# A nanobody against an actinomycete acyl carrier protein

The target was an acyl carrier protein from Actinomycetota.

Target sequence: MSAAPMTPDQVLAVVQSAVATVLELDPDSVGRETRFRADLQADSLALVEIVEIVEETLAPLARSGFHIDDEDLDALTTVGEAVDYAVSRL

Starting nanobody, numbered sequentially along the chain: EVQLQASGGGFVQPGGSLRLSCAASGATSGVILKGWFRQAPGKEREFVSAIITGAEDTHYYADSVKGRFTISRDNSKNTVYLQMNSLRAEDTATYYCAWIVPSGRGGASAYWGQGTQVTVSS

Predicted starting complex, target first:
Amino acid sequence: MSAAPMTPDQVLAVVQSAVATVLELDPDSVGRETRFRADLQADSLALVEIVEIVEETLAPLARSGFHIDDEDLDALTTVGEAVDYAVSRL
Amino acid sequence: EVQLQASGGGFVQPGGSLRLSCAASGATSGVILKGWFRQAPGKEREFVSAIITGAEDTHYYADSVKGRFTISRDNSKNTVYLQMNSLRAEDTATYYCAWIVPSGRGGASAYWGQGTQVTVSS
Repeated sequence: MSAAPMTPDQVLAVVQSAVATVLELDPDSVGRETRFRADLQADSLALVEIVEIVEETLAPLARSGFHIDDEDLDALTTVGEAVDYAVSRL
Repeated sequence: EVQLQASGGGFVQPGGSLRLSCAASGATSGVILKGWFRQAPGKEREFVSAIITGAEDTHYYADSVKGRFTISRDNSKNTVYLQMNSLRAEDTATYYCAWIVPSGRGGASAYWGQGTQVTVSS
């Protein structure tokens, strides 16, 4: 109601910015195929911080707020998987 | 802390154009999203447009404004613009700009400007 559906590229931009912020790297180095743990060496704290940035950035675009369930995080190995998950929940 | 000033609203006839500006002051580094929202009397606030700062700037528009509105920015002035063309009565609303900035330890905060009124009427 508050916003049109976002495309995967638009959500990718948010995830790139969140990853770049938490891990202090260039968002250009983050693509859909990039793996959070294997490629970026993100630990569990970094992943939580990334998720919180994504949630709070997307929340103004969603009526009831946007939330990523902790149970779903373990299945999200790549950035692209996280993007597609977020798109499906917007 | 970021302070935002939205301006450029006014009265215009259907089919007309206006350009809104959102000037930012304060700590403006690291901004993830710079956007415009609007609220008409008796309605919920709705998303209009945003620039998202990923690897490249990505532009996002509500379906109701796509093709008519263009968002842009001038980083040297810390300002975001909304060019509104082909205005319709349904675009009448108070327009608010918002910037979303990381909190430094996970999470993000939204900063909102005061609104600027756009009235489209014959």

All structures and outcomes here were computed, and none was confirmed by experiment.

## 1. p.Val101Ile/p.Pro102Ala

Against the target, the p.Val101Ile/p.Pro102Ala form was predicted to perform better than the starting design. Both mutations lay in the binder's CDR3, where position 101 made no stable contact before or after. Pro102 had rested against target Thr21, and Ala102 kept that contact while also reaching target Ile53. Removing the proline ring may have let the loop settle onto this hydrophobic side chain, although neither mutation was tested alone. The candidate became the current lead.

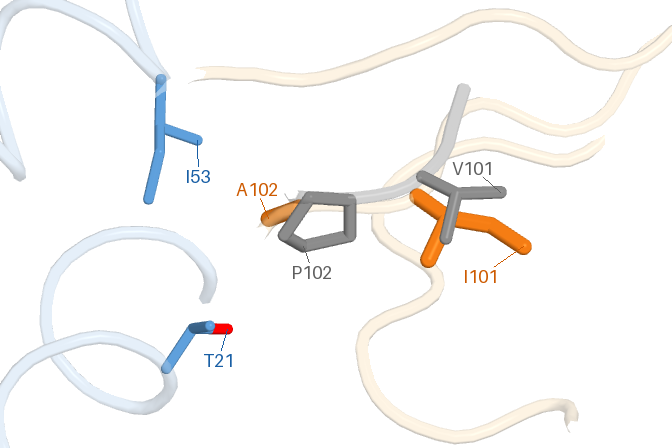
The p.Val101Ile/p.Pro102Ala site with target Thr21 and Ile53, showing old side chains in gray, new ones in orange and target residues in blue. These views use one predicted model apiece and draw its polar contacts as dashes; only those that persist from model to model count as bonds in the text.

## 2. p.Ala110Ile

Following p.Ala110Ile, the binder was expected to bind the target more tightly. Ala110, in CDR3, had no lasting contact, whereas isoleucine packed against target Pro60. A proline ring offers a nonpolar surface, and the longer side chain probably bridged a gap that a methyl group could not. The mutation joined the current lead.

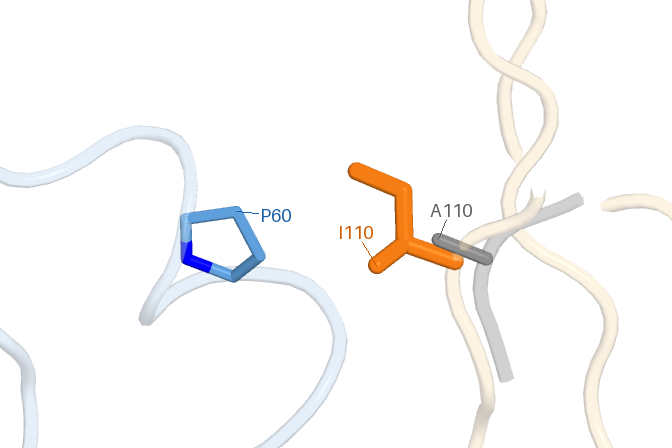
The p.Ala110Ile site with target Pro60.

## 3. p.Ala55Gly/p.Thr58Val

There was reason to expect that p.Ala55Gly/p.Thr58Val made binding neither stronger nor weaker. In CDR2, Gly55 kept the backbone hydrogen bond to target Gln16 but gave up alanine's packing against target Asp28. Val58 touched target Gln10, as threonine had, and added Ala13, while binder Thr53 lost its backbone hydrogen bond to target Ser17. These changes may have offset one another, or each may have mattered little. Neither mutation was kept.

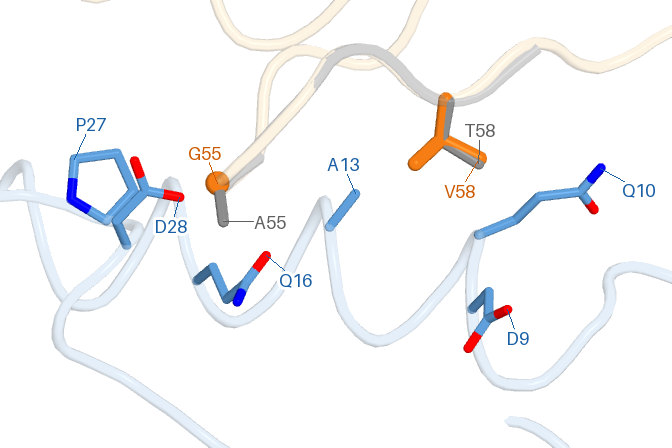
The p.Ala55Gly/p.Thr58Val site with target Asp9, Gln10, Ala13, Gln16, Pro27 and Asp28.

## 4. p.Ile100Leu/p.Gly107Asn

The p.Ile100Leu/p.Gly107Asn form performed far worse than the current lead in the prediction. In CDR3, leucine preserved Ile100's packing against target Thr57. Gly107 had grazed target Glu49, Glu52, Ile53 and Glu56, and asparagine grazed only Ile53 and Glu56. Such small differences hardly explained the drop, though altered branching at 100 or lost flexibility at 107 could have strained the loop. The pair was discarded.

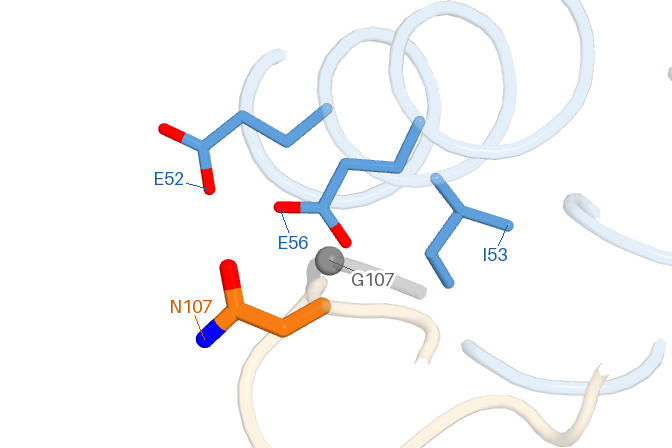
The p.Gly107Asn site with target Glu52, Ile53 and Glu56.

## 5. p.Gly104Ser

With p.Gly104Ser, the binder was predicted to hold the target about as tightly as the current lead did. Gly104, in CDR3, had brushed target Thr21, Val22 and Glu49, while serine made firmer contact with Thr21 alone. There seemed to be room for a small polar side chain but little to gain from it, and glycine stayed.

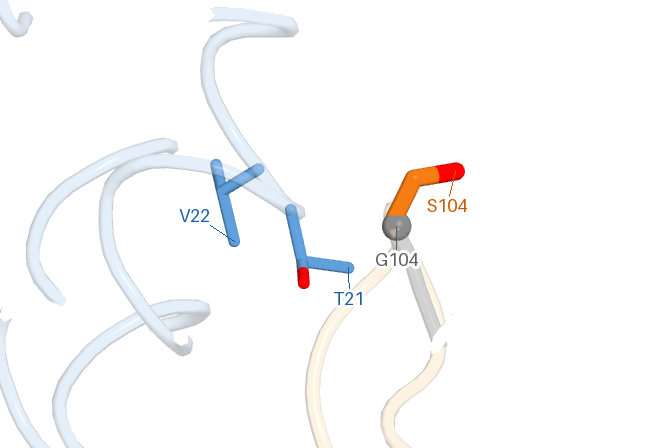
The p.Gly104Ser site with target Thr21 and Val22.

## 6. p.Gly30Ser/p.Ile110Val

The modelling suggested that p.Gly30Ser/p.Ile110Val left binding essentially unchanged. Position 30, in CDR1, only skimmed target Thr21 as either residue. In CDR3, shortening Ile110 to valine reduced its packing against target Pro60 to a light touch. Valine may still have supplied enough nonpolar bulk, although compensation by Ser30 could not be excluded. The current lead stood.

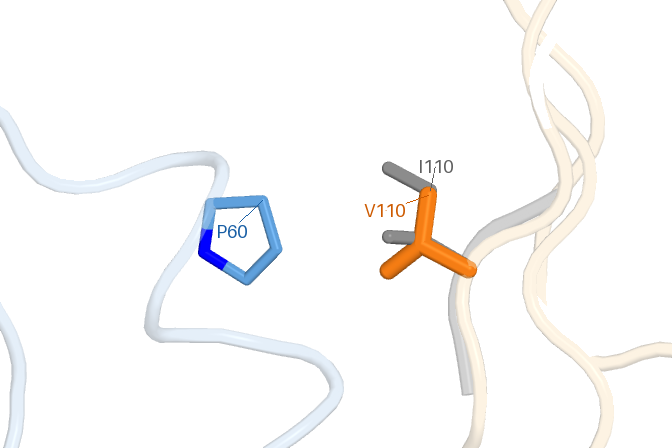
The p.Ile110Val site with target Pro60.

## 7. p.Gly106Ser

Against the target, the p.Gly106Ser form was computed to perform worse than the current lead. Gly106, in CDR3, had lightly touched target Glu49, Glu52 and Ile53, and serine shifted these faint contacts to Glu52 and Glu56. Binder Arg105 gained a salt bridge to target Glu49, yet this did not prevent the decline. The loop may have needed glycine's backbone freedom to lie along the target helix. Serine was not adopted.

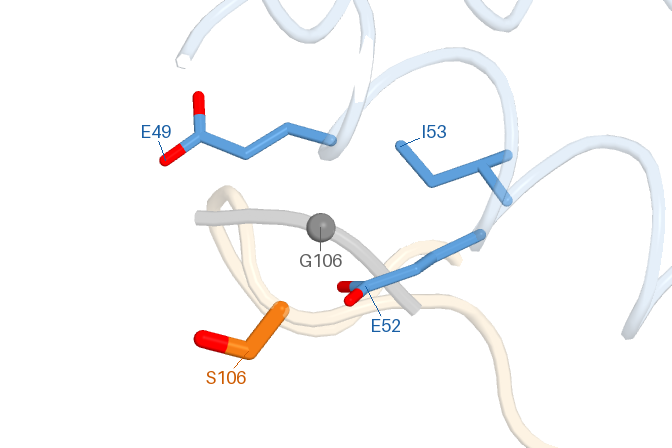
The p.Gly106Ser site with target Glu49, Glu52 and Ile53.

## 8. p.Ile100Leu/p.Gly107Ser

Following p.Ile100Leu/p.Gly107Ser, the binder was expected to bind far less tightly. Leu100 again preserved the contact with target Thr57, while Ser107 grazed target Ile53 and Glu56 but no longer Glu49 or Glu52. Binder Ala108 also lost its packing against target Ile53, suggesting a shift in CDR3. Because this candidate and candidate 4 both carried Leu100 and both replaced Gly107, the cost could not be assigned to either position. Both original residues remained.

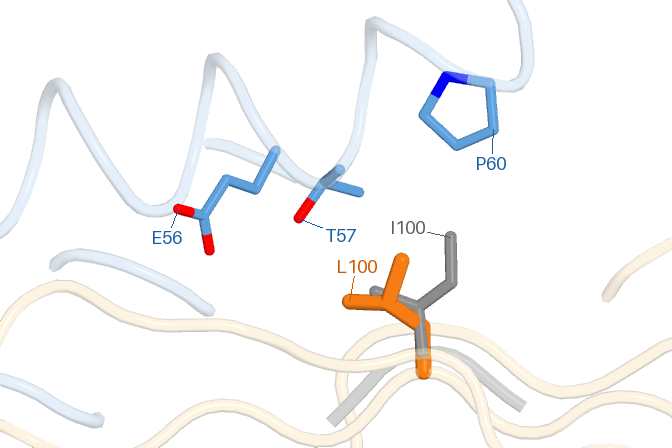
The p.Ile100Leu site with target Glu56, Thr57 and Pro60.

## 9. p.Ile52Thr

There was reason to expect that p.Ile52Thr made binding much weaker. Ile52, in CDR2, had nestled against target Gln10, Ala13 and Val14, a largely nonpolar patch on one helix. The threonine form could not be placed reliably on the target, so its contacts were unknown. Threonine keeps the β-branch but is shorter and carries a hydroxyl, which probably suited this patch poorly. Isoleucine was retained.

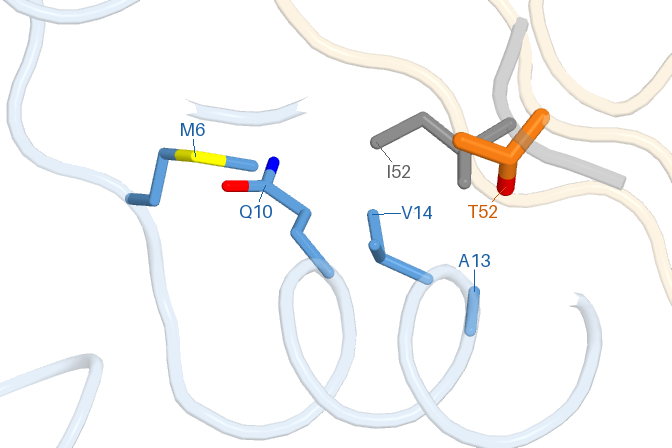
The p.Ile52Thr variant laid onto the earlier design's pose, with target Met6, Gln10, Ala13 and Val14.

## 10. p.Gly54Asp/p.Ala108Asn

The p.Gly54Asp/p.Ala108Asn form was predicted to fall far short of the current lead. Gly54, in CDR2, had skimmed target Ala13, Gln16, Ser17 and Pro27. Ala108, in CDR3, had packed against target Ile53 and Glu56, with a backbone hydrogen bond to Glu56. No dependable binding geometry emerged for the candidate. Either larger, polar residue might have crowded a close approach, and aspartate also brought negative charge toward an acidic target. Neither was carried forward.

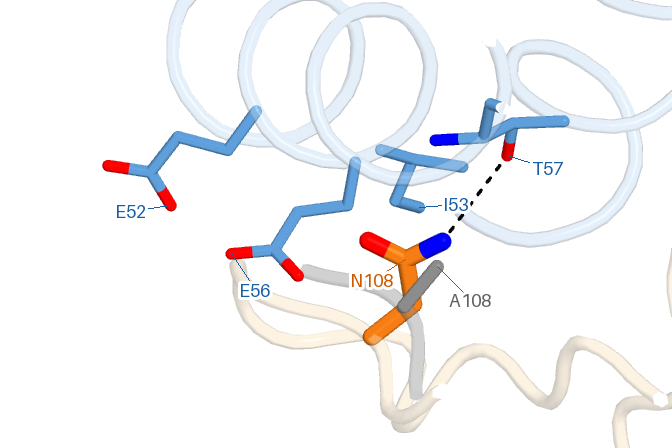
The p.Ala108Asn site with target Glu52, Ile53, Glu56 and Thr57.

## 11. p.Ala55Gly

With p.Ala55Gly alone, the binder was expected to bind about as tightly as the current lead. As in candidate 3, this CDR2 position lost its packing against target Asp28 and kept its hydrogen bond to target Gln16, which, being made by the backbone, needed no side chain. The methyl group therefore appeared dispensable, but removing it brought no advantage, and alanine stayed.

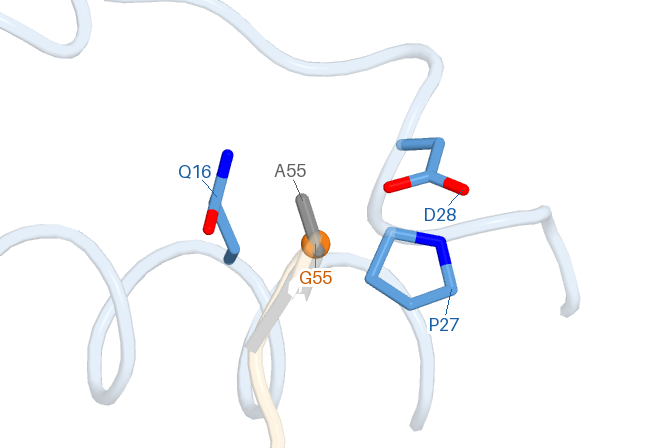
The p.Ala55Gly site with target Gln16, Pro27 and Asp28.

## 12. p.Gly54Glu

The prediction indicated that p.Gly54Glu greatly weakened binding. Glutamate lost glycine's light contacts and found no stable partner. On either side of it, binder Thr53 and Ala55 lost their backbone hydrogen bonds to target Ser17 and Gln16, and Ala55 left target Asp28. New packing of binder Ile32 against target Thr57, and of framework Phe37 against target Pro60, did not compensate. Bulk, perhaps aided by charge, seemed to have pushed CDR2 away, and the mutation was dropped.

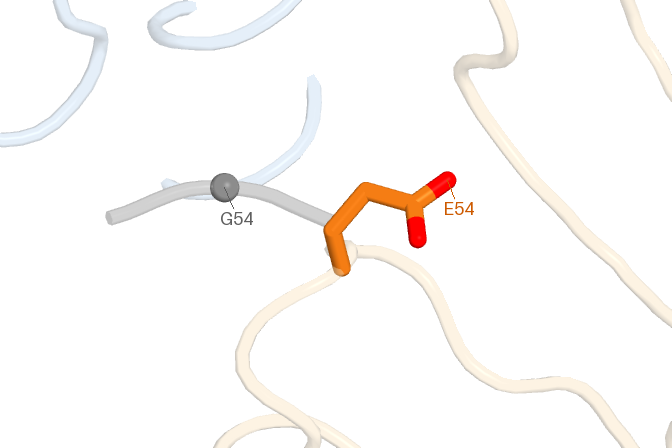
The p.Gly54Glu site with the old binder laid onto the new pose and no target residue near enough to draw.

## 13. p.Thr28Ile

Against the target, the p.Thr28Ile form was predicted to perform on a par with the current lead. Neither residue at this CDR1 position made a persistent contact, so the added hydrophobic surface presumably had nothing to pack against. Threonine was kept.

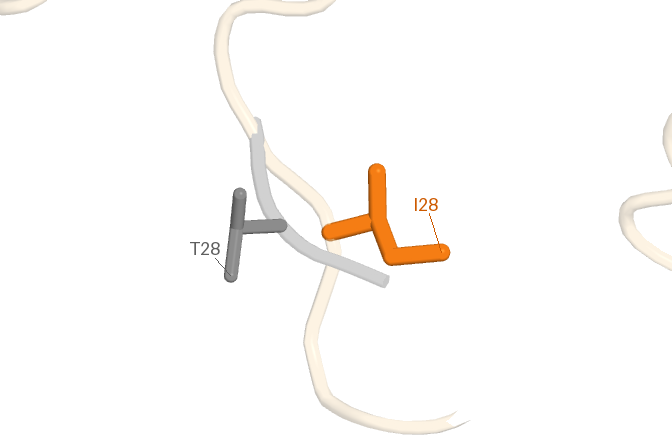
The p.Thr28Ile site, with no target residue close enough to draw.

## 14. p.Asp57Thr

Following p.Asp57Thr, the binder's computed hold on the target was about the same. This CDR2 position did not steadily engage the target in either form, and removing its negative charge brought no evident benefit. Binder Ile52 and Thr58 both lost their packing against target Gln10, suggesting that those particular contacts were not essential. The current lead was unchanged.

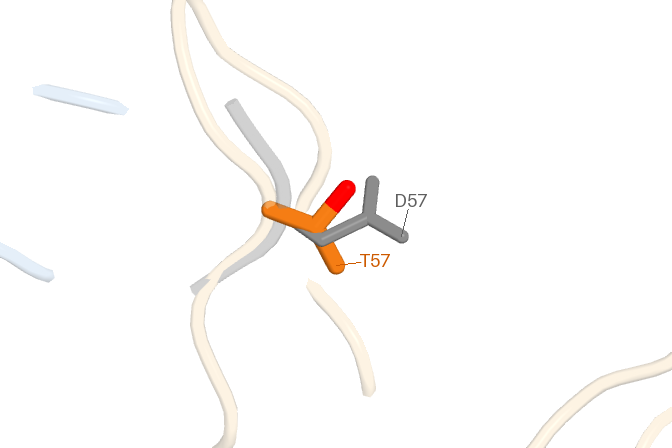
The p.Asp57Thr site, with no target residue within drawing range.

## 15. p.Ile32Leu/p.Arg105Gly

There was reason to expect that p.Ile32Leu/p.Arg105Gly made binding weaker. In CDR1, Leu32 kept isoleucine's contact with target Ser17 and also reached target Ile53, while binder Ala108 lost its own packing against Ile53. In CDR3, position 105 brushed target Glu49 and Glu52 before and after, but glycine removed a positive charge from beside these carboxylates. Competition for Ile53 and lost electrostatic attraction were both plausible causes. The pair was set aside.

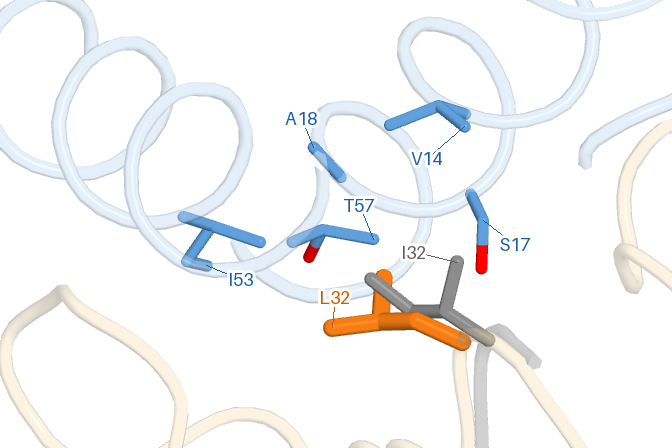
The p.Ile32Leu site with target Val14, Ser17, Ala18, Ile53 and Thr57.

## 16. p.Ile52Val/p.Gly106Arg

The p.Ile52Val/p.Gly106Arg form performed far worse than the current lead in the modelling. Val52 still packed against target Ala13 and Val14 but no longer Gln10, and Arg106 lost glycine's faint contacts without forming stable ones. Binder Arg105 gained packing and a salt bridge with target Glu49, and binder Phe37 met target Pro60, to no avail. Candidates 7 and 9 had already suggested that replacing Gly106 or shortening Ile52 was costly, so both mutations may have contributed. Neither was retained.

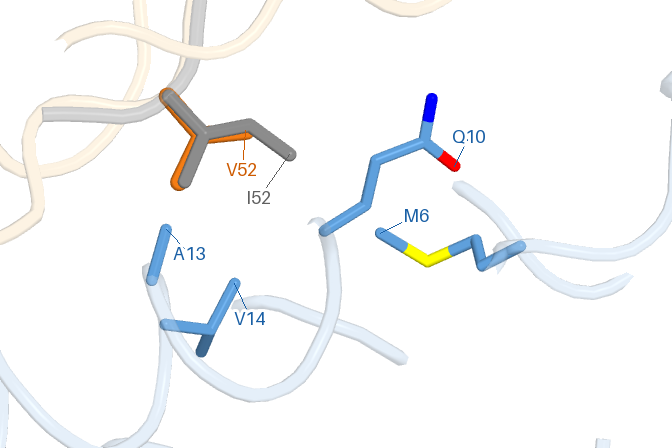
The p.Ile52Val site with target Met6, Gln10, Ala13 and Val14.

## 17. p.Gly54Leu

With p.Gly54Leu, the binder was predicted to bind much less tightly. Leucine turned glycine's glancing contacts with target Ser17 and Pro27 into packing, and binder Leu33 gained contact with target Thr57. However, binder Ala55 lost both its hydrogen bond to target Gln16 and its contact with Asp28, and binder Ala102 came away from target Thr21. Since an uncharged residue was also costly, size or lost backbone freedom seemed a better explanation than charge. Glycine remained.

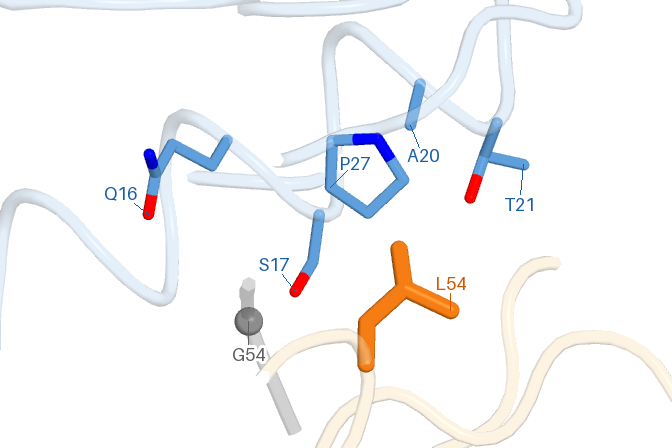
The p.Gly54Leu site with the old binder laid onto the new pose, showing target Gln16, Ser17, Ala20, Thr21 and Pro27.

## 18. p.Gly54Ile

There was reason to expect that p.Gly54Ile made binding far weaker. Isoleucine packed against target Ala13, Ser17 and Pro27, which glycine had only skimmed, and binder Thr58 reached target Ala13. Yet the flanking backbone hydrogen bonds to target Ser17 and Gln16 disappeared, along with binder Ala55's contact with target Asp28. Glutamate, leucine and isoleucine had all broken the Gln16 bond, suggesting that a bulky residue here kept CDR2 from seating. The mutation was not kept.

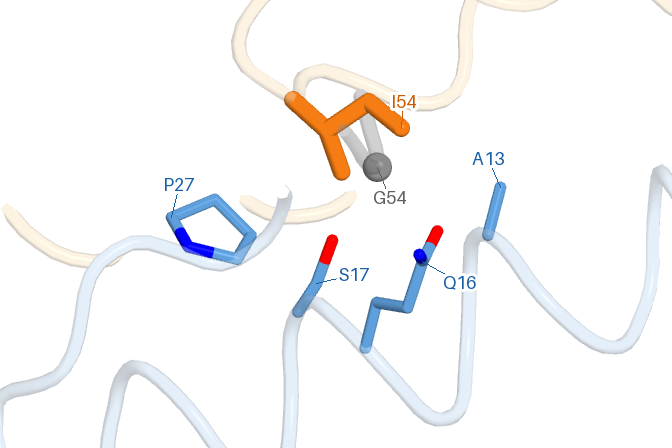
The p.Gly54Ile site with target Ala13, Gln16, Ser17 and Pro27.

## The resulting design

The best design overall was candidate 2, carrying p.Val101Ile/p.Pro102Ala/p.Ala110Ile. Its interface was modelled with confidence, and it was predicted to bind far better than the starting nanobody.

Final sequence: EVQLQASGGGFVQPGGSLRLSCAASGATSGVILKGWFRQAPGKEREFVSAIITGAEDTHYYADSVKGRFTISRDNSKNTVYLQMNSLRAEDTATYYCAWIIASGRGGASIYWGQGTQVTVSS

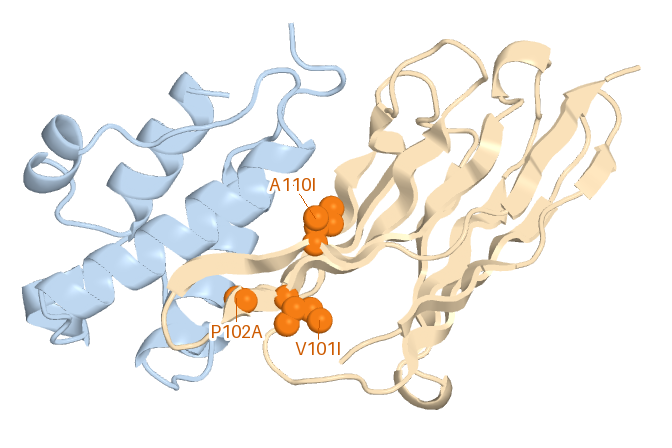
The whole final complex, with the target in pale blue, the binder in pale orange and the side chains that differ from the start as orange spheres.

## What the target asks of a binder

Along the target helix bearing Gln10 to Ser17, the predictions favored a close-fitting CDR2. Binder position 52 called for a hydrophobe of isoleucine's reach against target Ala13 and Val14. Position 54 did best as glycine, apparently letting the neighboring backbone bond to target Gln16 and Ser17, although small replacements went untested. Binder His59 and Tyr60 hydrogen-bonded to target Gln10 and Ala4, and binder Leu33, Phe47 and Tyr60 covered target Leu61, but these four binder residues were never varied.

In CDR3, the predictions favored nonpolar side chains matched to the available space: small ones at 102 and 108 beside target Ile53, isoleucine at 100 against target Thr57, and a branched hydrophobe at 110 toward target Pro60. The evidence for 100, 102 and 108 came only from paired mutations, as did that for keeping Ile32, Arg105 and Gly107. The preference for Gly106 had support from a single mutation.

The changes to avoid, by these predictions, were bulk at binder position 54, a shorter, polar residue at 52, and side chains on the glycines at 106 and possibly 107. Positions 28, 55, 57 and 104 tolerated the mutations tried without rewarding them. New packing or a new salt bridge did not by itself improve predicted binding, particularly when it came at the expense of the loops' existing fit.